Biochemist: The target is the LysR substrate-binding domain-containing protein from Tetragenococcus, and the binder is a 63-residue minibinder.
Target sequence: MSEPISTEKYDKVILPKKERWGLLVSRSSFLASKSEIHSEELVGLPIISPFRFDVQKMIYSWTGLEVKLNIIGTYNLIFNVFSLVENGIGLALAMEGAISPRQPDSLKFLPLVPEIKTNCVLAWRKNTTLSPTTDIFIKKVKNAF
Starting binder sequence: PVFRRYQYGDYLVFALVDENGNIGAVVVVGPEEEVEDIFEEAPEAPDEDEEEAMELFEEFLRN

A model of the two together, with the target as the first chain:
Amino acid sequence: MSEPISTEKYDKVILPKKERWGLLVSRSSFLASKSEIHSEELVGLPIISPFRFDVQKMIYSWTGLEVKLNIIGTYNLIFNVFSLVENGIGLALAMEGAISPRQPDSLKFLPLVPEIKTNCVLAWRKNTTLSPTTDIFIKKVKNAF
Amino acid sequence: PVFRRYQYGDYLVFALVDENGNIGAVVVVGPEEEVEDIFEEAPEAPDEDEEEAMELFEEFLRN
């Protein structure tokens, strides 16, 4: 078999949209004067990261930097972390698109440098009769880009 | 089908879920090589109700 089994089960389209990774900080923090944050500057900061995510592996694969981070907690939903960041408990690593719909005015997003981006993918089951609702959804997404 | 938005590890997921709990179609912000895992694993509880999930999705598409 020359193809992954998963490729044969699903159709997918990479959307022309990427989401960048960064650090969510309080605007009252000294970090708020920055417009971006370098990956090596994360060392020593109290980091809250996504559950089941190896952020150190991501940074290494994108930048070649081996950083040892102080992960003080994890989250399944970034919205639940906003009050922790506001109160100075920690700083959250996240994708910008996960944050922006509900980002409080008291918080600031600092994109990582070098830039770390993740793809947006539209996918559906191959060889399945699509419901009218699913077909409309797929067309809506394709037409948005 | 029901529209849901949720976080799964480092993935942000917008999904249409049928009456049996199966995902019919999805938009995933995450590594494309692992997107199929979303279809095969039970998702966590949705972040918000369907109306709010759709508003967030519309905003996502506009950005």
Every structure and every outcome we discuss is computed from modelled complexes of the two chains, not measured. The first variant puts asparagine in place of Gly9, alanine in place of Phe14, leucine in place of Val26 and leucine in place of Phe39. How does it compare with the start?

Structural biologist: It ranks far lower, so the start stands. In the start, helix residue Phe39 lies against the target's Tyr10, Ala123, Trp124 and Arg125, and strand residue Val26 covers Ala123 while pairing with it through the backbone. Gly9 and Phe14 make only slight contact. The variant's pose is too uncertain to read, and the four substitutions can't be separated.

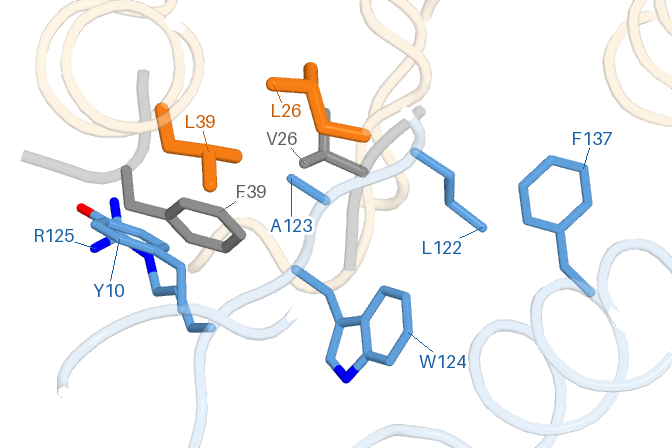
Leucine in place of Phe39 and of Val26, with target residues including Tyr10, Ala123, Trp124 and Arg125; old side chains are gray, new ones orange and the target's blue. Dashes in these pictures mark polar contacts in a single prediction; the discussion ignores those that don't recur across predictions.

Biochemist: Next, alanine in place of Leu16, valine in place of Ile23, leucine in place of Glu44 and aspartate in place of Glu48.

Structural biologist: This variant ranks about level, and the best design so far is kept. On strand 2, Ala16 still touches the target's Thr133 and Phe137 but gives up Thr134. In the loops, Val23 loses a backbone hydrogen bond to Arg125, residue 44 faces no target residue either way, and Asp48 gains a salt bridge with Arg102. That new charge pairing may offset the losses.

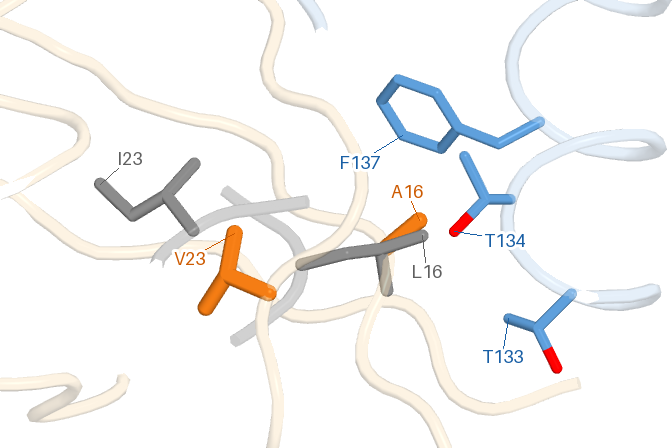
Alanine in place of Leu16 and valine in place of Ile23, near target residues Thr133, Thr134 and Phe137.

Biochemist: What about isoleucine in place of Ala25 with glutamate in place of Pro31?

Structural biologist: It underperforms in silico, and is set aside. Yet Ile25, on strand 3, gains contacts: Ala25 meets only the target's Phe137, while Ile25 also reaches Leu122, Trp124, Thr134 and Ile138. Loop residue Pro31 just grazes Thr118, and Glu31 touches nothing. The contacts don't explain the drop.

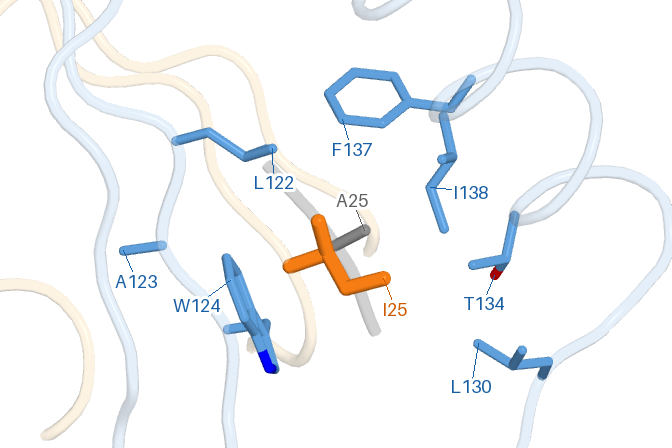
Isoleucine in place of Ala25, with target residues including Leu122, Trp124, Phe137 and Ile138.

Biochemist: Now helix 2: aspartate in place of Glu59 and leucine in place of Phe60.

Structural biologist: Binding is predicted to be badly impaired, so neither substitution is carried forward. Phe60 covers the target's Lys17, Glu19 and Cys120, and its backbone hydrogen-bonds to Lys17. Glu59 only brushes Pro101. No reliable pose shows what replaces these contacts, but leucine has no aromatic ring and less surface, which is a likely part of the cost.

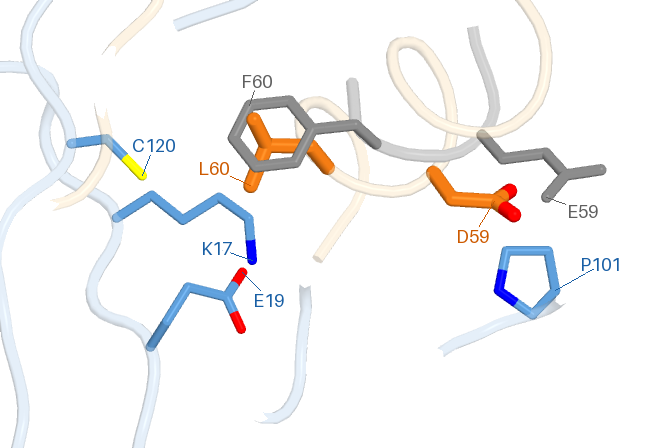
Leucine in place of Phe60 and aspartate in place of Glu59, with target residues Lys17, Glu19, Pro101 and Cys120.

Biochemist: Then phenylalanine in place of Val29, leucine in place of Glu36, phenylalanine in place of Asp47 and lysine in place of Leu61.

Structural biologist: That one ranks far lower, and the best design so far holds. Val29 sits on strand 3 against the target's Glu19, Met95 and Cys120. Glu36, on helix 1, touches Tyr10 and forms a salt bridge with Lys12. Asp47 rests on Leu77, and Leu61 covers Lys140, Ala144 and Phe145. The new pose is unreliable. Lys61 would probably meet like charge at Lys140, though the blame can't be divided.

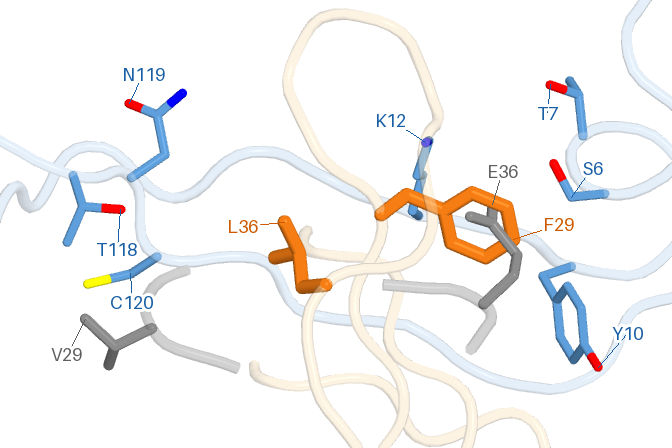
Leucine in place of Glu36 and phenylalanine in place of Val29, laid onto the earlier design's pose, near target residues including Tyr10, Lys12, Asn119 and Cys120.

Biochemist: And tyrosine in place of Phe3 with glutamate in place of Phe39?

Structural biologist: It is predicted to diminish binding greatly, and is dropped. Phe3, on strand 1, lies against the target's Phe137; Phe39 spans Tyr10, Ala123, Trp124 and Arg125. The model gives no trustworthy pose for the replacements. A negative charge near Arg125 should not be unwelcome in itself, so the old contacts offer no clean reason.

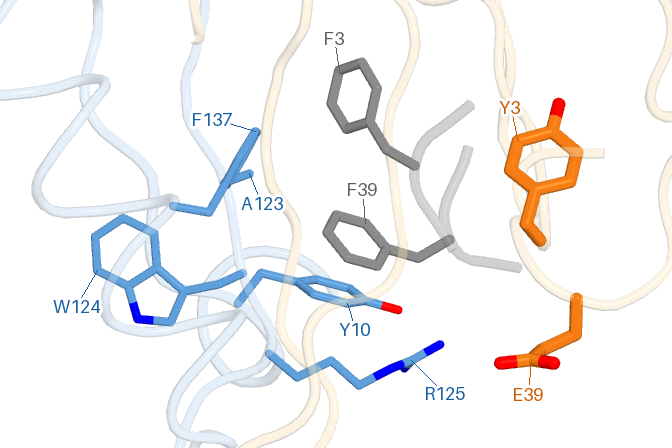
Glutamate in place of Phe39 and tyrosine in place of Phe3, laid onto the earlier design's pose, near target residues Tyr10, Ala123, Trp124, Arg125 and Phe137.

Biochemist: Next, glutamine in place of Leu16, leucine in place of Val27, tyrosine in place of Phe57 and arginine in place of Glu59.

Structural biologist: This variant ranks far lower, leaving the best design unchanged. Gln16 hydrogen-bonds to the target's Thr133 and Thr134, and Arg59 to the backbone of Gly97. Tyr57 keeps Phe137 and Val141. But Leu27, on strand 3, holds only Leu122, where Val27 also covers Phe137 and Val141. Elsewhere, Glu58 loses its salt bridge with Lys140. The polar gains probably don't repay the lost hydrophobic contact.

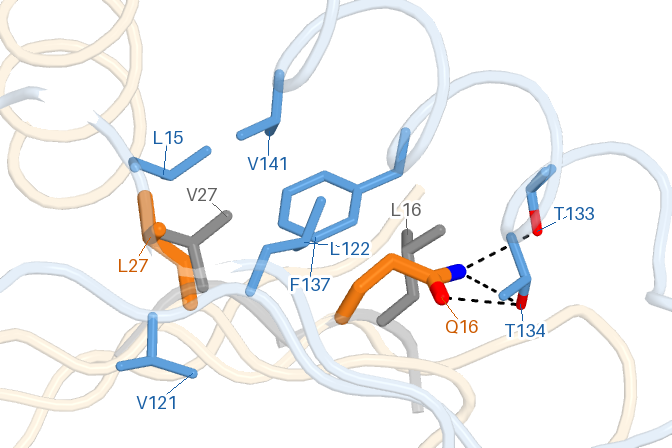
Leucine in place of Val27 and glutamine in place of Leu16, with target residues including Leu122, Thr133, Phe137 and Val141.

Biochemist: Back to helix 2, with leucine in place of Glu59 and tryptophan in place of Leu61.

Structural biologist: It underperforms badly in silico and is not kept. Leu59 gains contact with the target's Pro101, but Leu56 loses its own. Trp61 reaches Leu15 and keeps Phe145, yet gives up Lys140 and Ala144. Tryptophan may simply be too large for the place leucine fills.

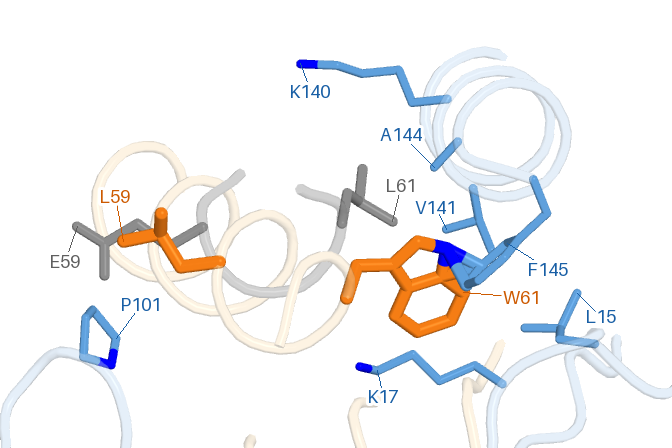
Tryptophan in place of Leu61 and leucine in place of Glu59, with target residues including Leu15, Pro101, Lys140 and Phe145.

Biochemist: How does alanine in place of Pro1 with serine in place of Gly30 fare?

Structural biologist: Far lower in the ranking, so the start is still the best design. Pro1 rests on the target's Thr133. Gly30, where strand 3 ends, pairs backbone to backbone with Asn119. The new pose is too unsure to interpret, but adding a side chain at this close pairing point may be what hurts.

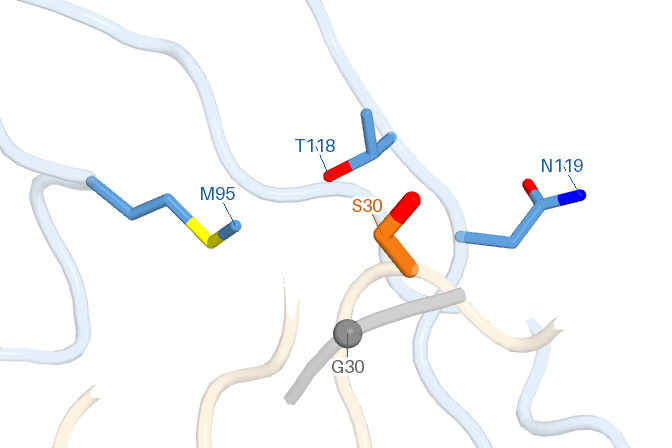
Serine in place of Gly30, near target residues Met95, Thr118 and Asn119.

Biochemist: Now serine in place of Val2 and alanine in place of Val26.

Structural biologist: It ranks higher and becomes the best design so far. Residue 2 has no steady target contact before or after. Ala26 keeps the backbone pairing with the target's Ala123 but not the side-chain contact; the smaller group may ease crowding there. Elsewhere, Tyr8 now lies on Arg52 and Ala25 on Trp124.

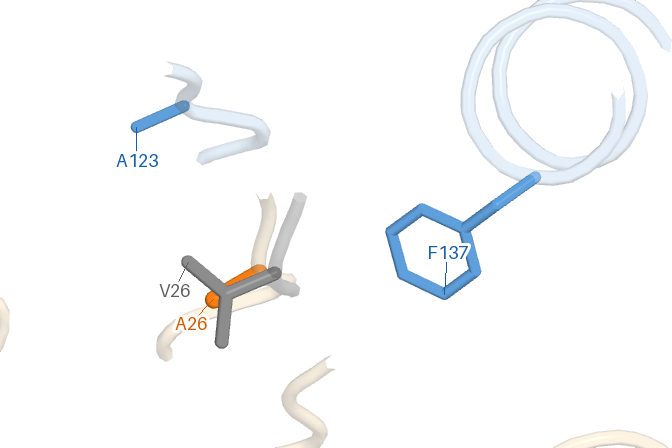
Alanine in place of Val26, near target residues Ala123 and Phe137.

Biochemist: With Ser2 and Ala26 carried forward, try aspartate in place of Glu48 and histidine in place of Phe60.

Structural biologist: Binding is predicted to suffer heavily, so the best design so far stays. Asp48 gains a salt bridge with the target's Arg102 and contact with Phe79. His60 keeps the backbone bond to Lys17 and adds a hydrogen bond to Glu19, but loses Cys120. The same aspartate sat in a variant that ranked level, so suspicion falls on histidine, whose ring is smaller and more polar.

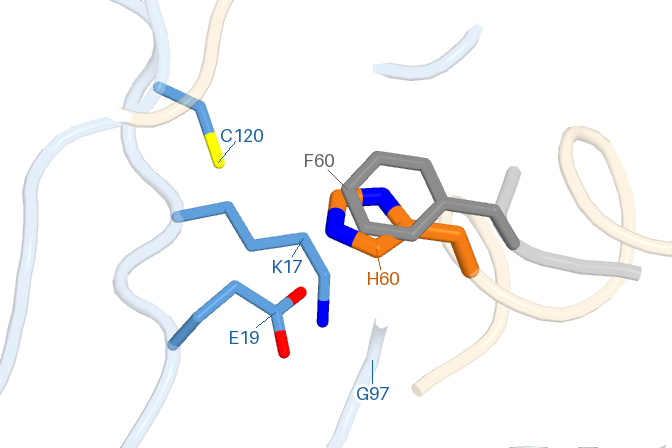
Histidine in place of Phe60, with target residues Lys17, Glu19, Gly97 and Cys120.

Biochemist: Then glutamine in place of Arg5, phenylalanine in place of Tyr8, alanine in place of Val27 and leucine in place of Val28.

Structural biologist: It ranks lower, and nothing is carried forward. Arg5 loses a hydrogen bond to the backbone of the target's Ala98. Phe8 still covers Arg52 but lacks tyrosine's hydrogen bond to it. Val27 covers Leu15, Phe137 and Val141, whereas Ala27 makes only faint contacts, probably because it is too small. Leu28 keeps its backbone pairing with Val121.

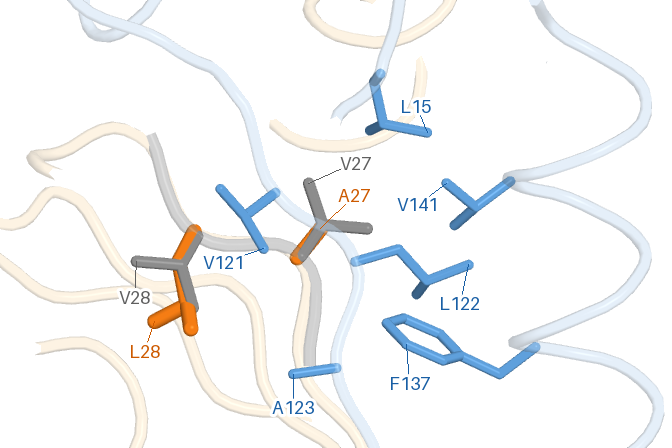
Alanine in place of Val27 and leucine in place of Val28, with target residues including Leu15, Val121, Phe137 and Val141.

Biochemist: What of lysine in place of Val29 and tyrosine in place of Phe60?

Structural biologist: This pair ranks far lower and is left behind. Lys29 keeps contact with the target's Glu19, Met95 and Cys120 and adds a salt bridge with Glu19. Tyr60 holds Lys17 and Cys120 but leaves Glu19. Placing a charge beside Met95 and Cys120 may cost more than the salt bridge returns, though tyrosine could share the blame.

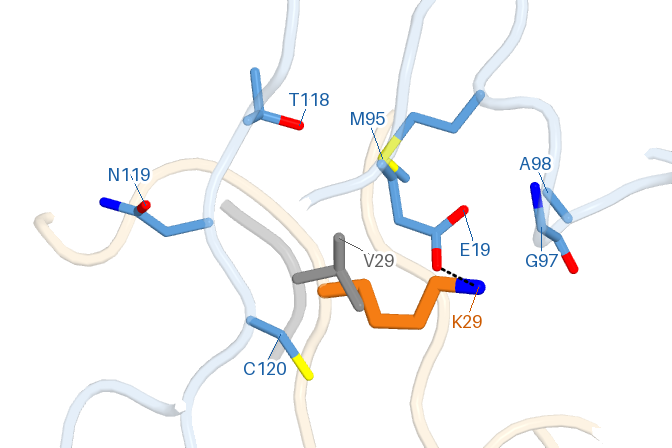
Lysine in place of Val29, with target residues including Glu19, Met95 and Cys120.

Biochemist: Next, phenylalanine in place of Asp10 and methionine in place of Leu16.

Structural biologist: No real change in rank, so the best design so far remains. In its loop, Phe10 trades the target's Phe53 for Trp21 and Met58. Met16 keeps Thr133, Thr134 and Phe137, as one might expect from a hydrophobic side chain of similar size.

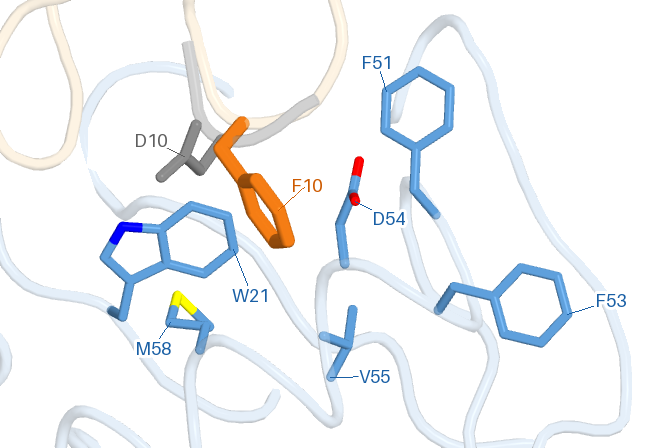
Phenylalanine in place of Asp10, with target residues including Trp21, Phe53 and Met58.

Biochemist: And phenylalanine in place of Tyr11 with lysine in place of Leu56?

Structural biologist: It is predicted to impair binding, and is discarded. Residue 11 grazes the target's Met95 either way. On helix 2, Leu56 covers Phe79, Pro101 and Arg102, while Lys56 keeps only Pro101. Like charge at Arg102 probably counts against lysine.

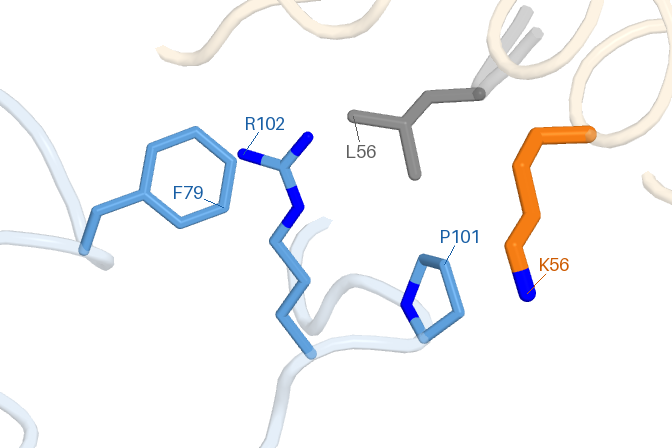
Lysine in place of Leu56, near target residues Phe79, Pro101 and Arg102.

Biochemist: Now glutamate in place of Gly9, glutamate in place of Gly24, glycine in place of Pro31 and tryptophan in place of Phe60.

Structural biologist: It outperforms the best design so far in silico and replaces it. Glu9 hydrogen-bonds to the backbone of the target's Arg52, and its own backbone pairing moves from Phe51 to Ile78. Glu24 keeps its pairing with Arg125 and adds hydrogen bonds to Ser131 and Thr134. Residue 31 makes only faint contact. Trp60 keeps Lys17 and Cys120, adds Phe145, and hydrogen-bonds to Glu19. Its larger aromatic surface plausibly helps, but the four arrive together.

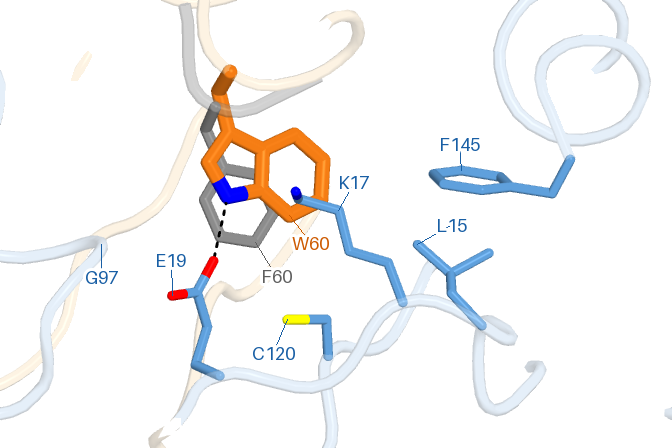
Tryptophan in place of Phe60, with target residues including Lys17, Glu19, Cys120 and Phe145.

Biochemist: With those four carried forward, put isoleucine in place of Ala25 and asparagine in place of Phe39.

Structural biologist: This variant ranks higher again and is the new best. Ile25 adds the target's Leu122 and Thr134 to Trp124, Phe137 and Ile138; its larger hydrophobic side chain probably helps here. Asn39 gives up nearly everything Phe39 touched, while Asp18 gains a salt bridge with Arg125. The same isoleucine ranked lower earlier, beside Glu31 and in a different background, so its effect may depend on its surroundings.

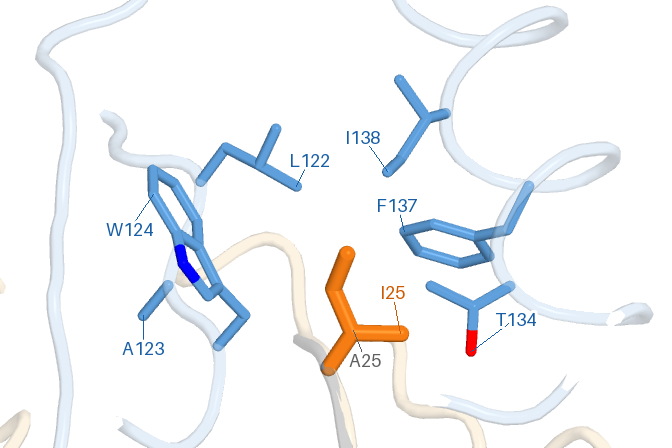
Isoleucine in place of Ala25, with target residues including Leu122, Trp124, Phe137 and Ile138.

Biochemist: Next, tyrosine in place of Asp10, methionine in place of Gly30, histidine in place of Gly31 and methionine in place of Val35.

Structural biologist: It ranks far lower, so the best design so far is unchanged. The binder's new tyrosine keeps the target's Trp21 but loses Asp10's salt bridge with Arg52. His31 gains Phe53, Met58, Trp62 and a hydrogen bond to Thr118. Met35 swaps the target's Tyr10 for Val121. Met30 loses the backbone pairing with Asn119, perhaps because its side chain gets in the way.

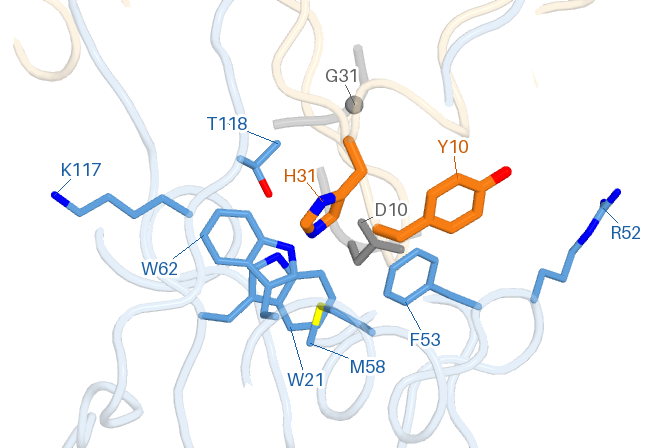
Tyrosine in place of Asp10 and histidine in place of Gly31, with target residues including Trp21, Arg52, Phe53 and Thr118.

Biochemist: That was the last variant. Which design finishes on top?

Structural biologist: The one with Ser2, Glu9, Glu24, Ile25, Ala26, Gly31, Asn39 and Trp60, which is predicted to bind far better than the start.
Final binder sequence: PSFRRYQYEDYLVFALVDENGNIEIAVVVGGEEEVEDINEEAPEAPDEDEEEAMELFEEWLRN

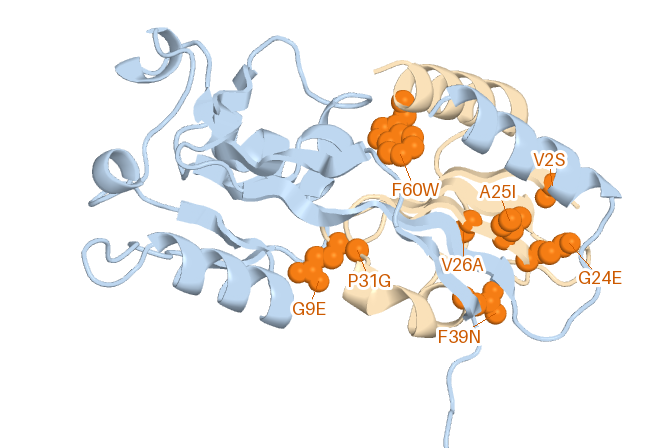
The whole final complex, target pale blue and binder pale orange, with the side chains that differ from the start as orange spheres.

Biochemist: So what does this target want from a binder?

Structural biologist: The predictions favor a strand, residues 24 to 30, whose backbone pairs with the target's Arg125, Ala123, Val121 and Asn119. Along it, they favor a small residue at 26 and a bare glycine at 30; both variants with a side chain at 30 fell far, though in company. Positions 25, 27 and 29 want hydrophobic side chains. Valine suits 27 and 29, while isoleucine at 25 has a mixed history.

On helix 2, position 60 wants a large aromatic: tryptophan sits in the final design, while leucine, histidine and tyrosine all appear in variants that fell far. Leucine looks best kept at 56 and 61, with Phe57 beside them on Phe137 and Lys140.

Negative side chains suit the target's basic patches: Asp10 and Glu33 at Arg52, Asp18 at Arg125, Glu58 at Lys140. Avoid lysine near Arg102 or Lys140. Position 16 seems forgiving of alanine or methionine, and 39 can take asparagine despite the lost contacts. Most substitutions were tried in groups, so these remain leanings, not rules.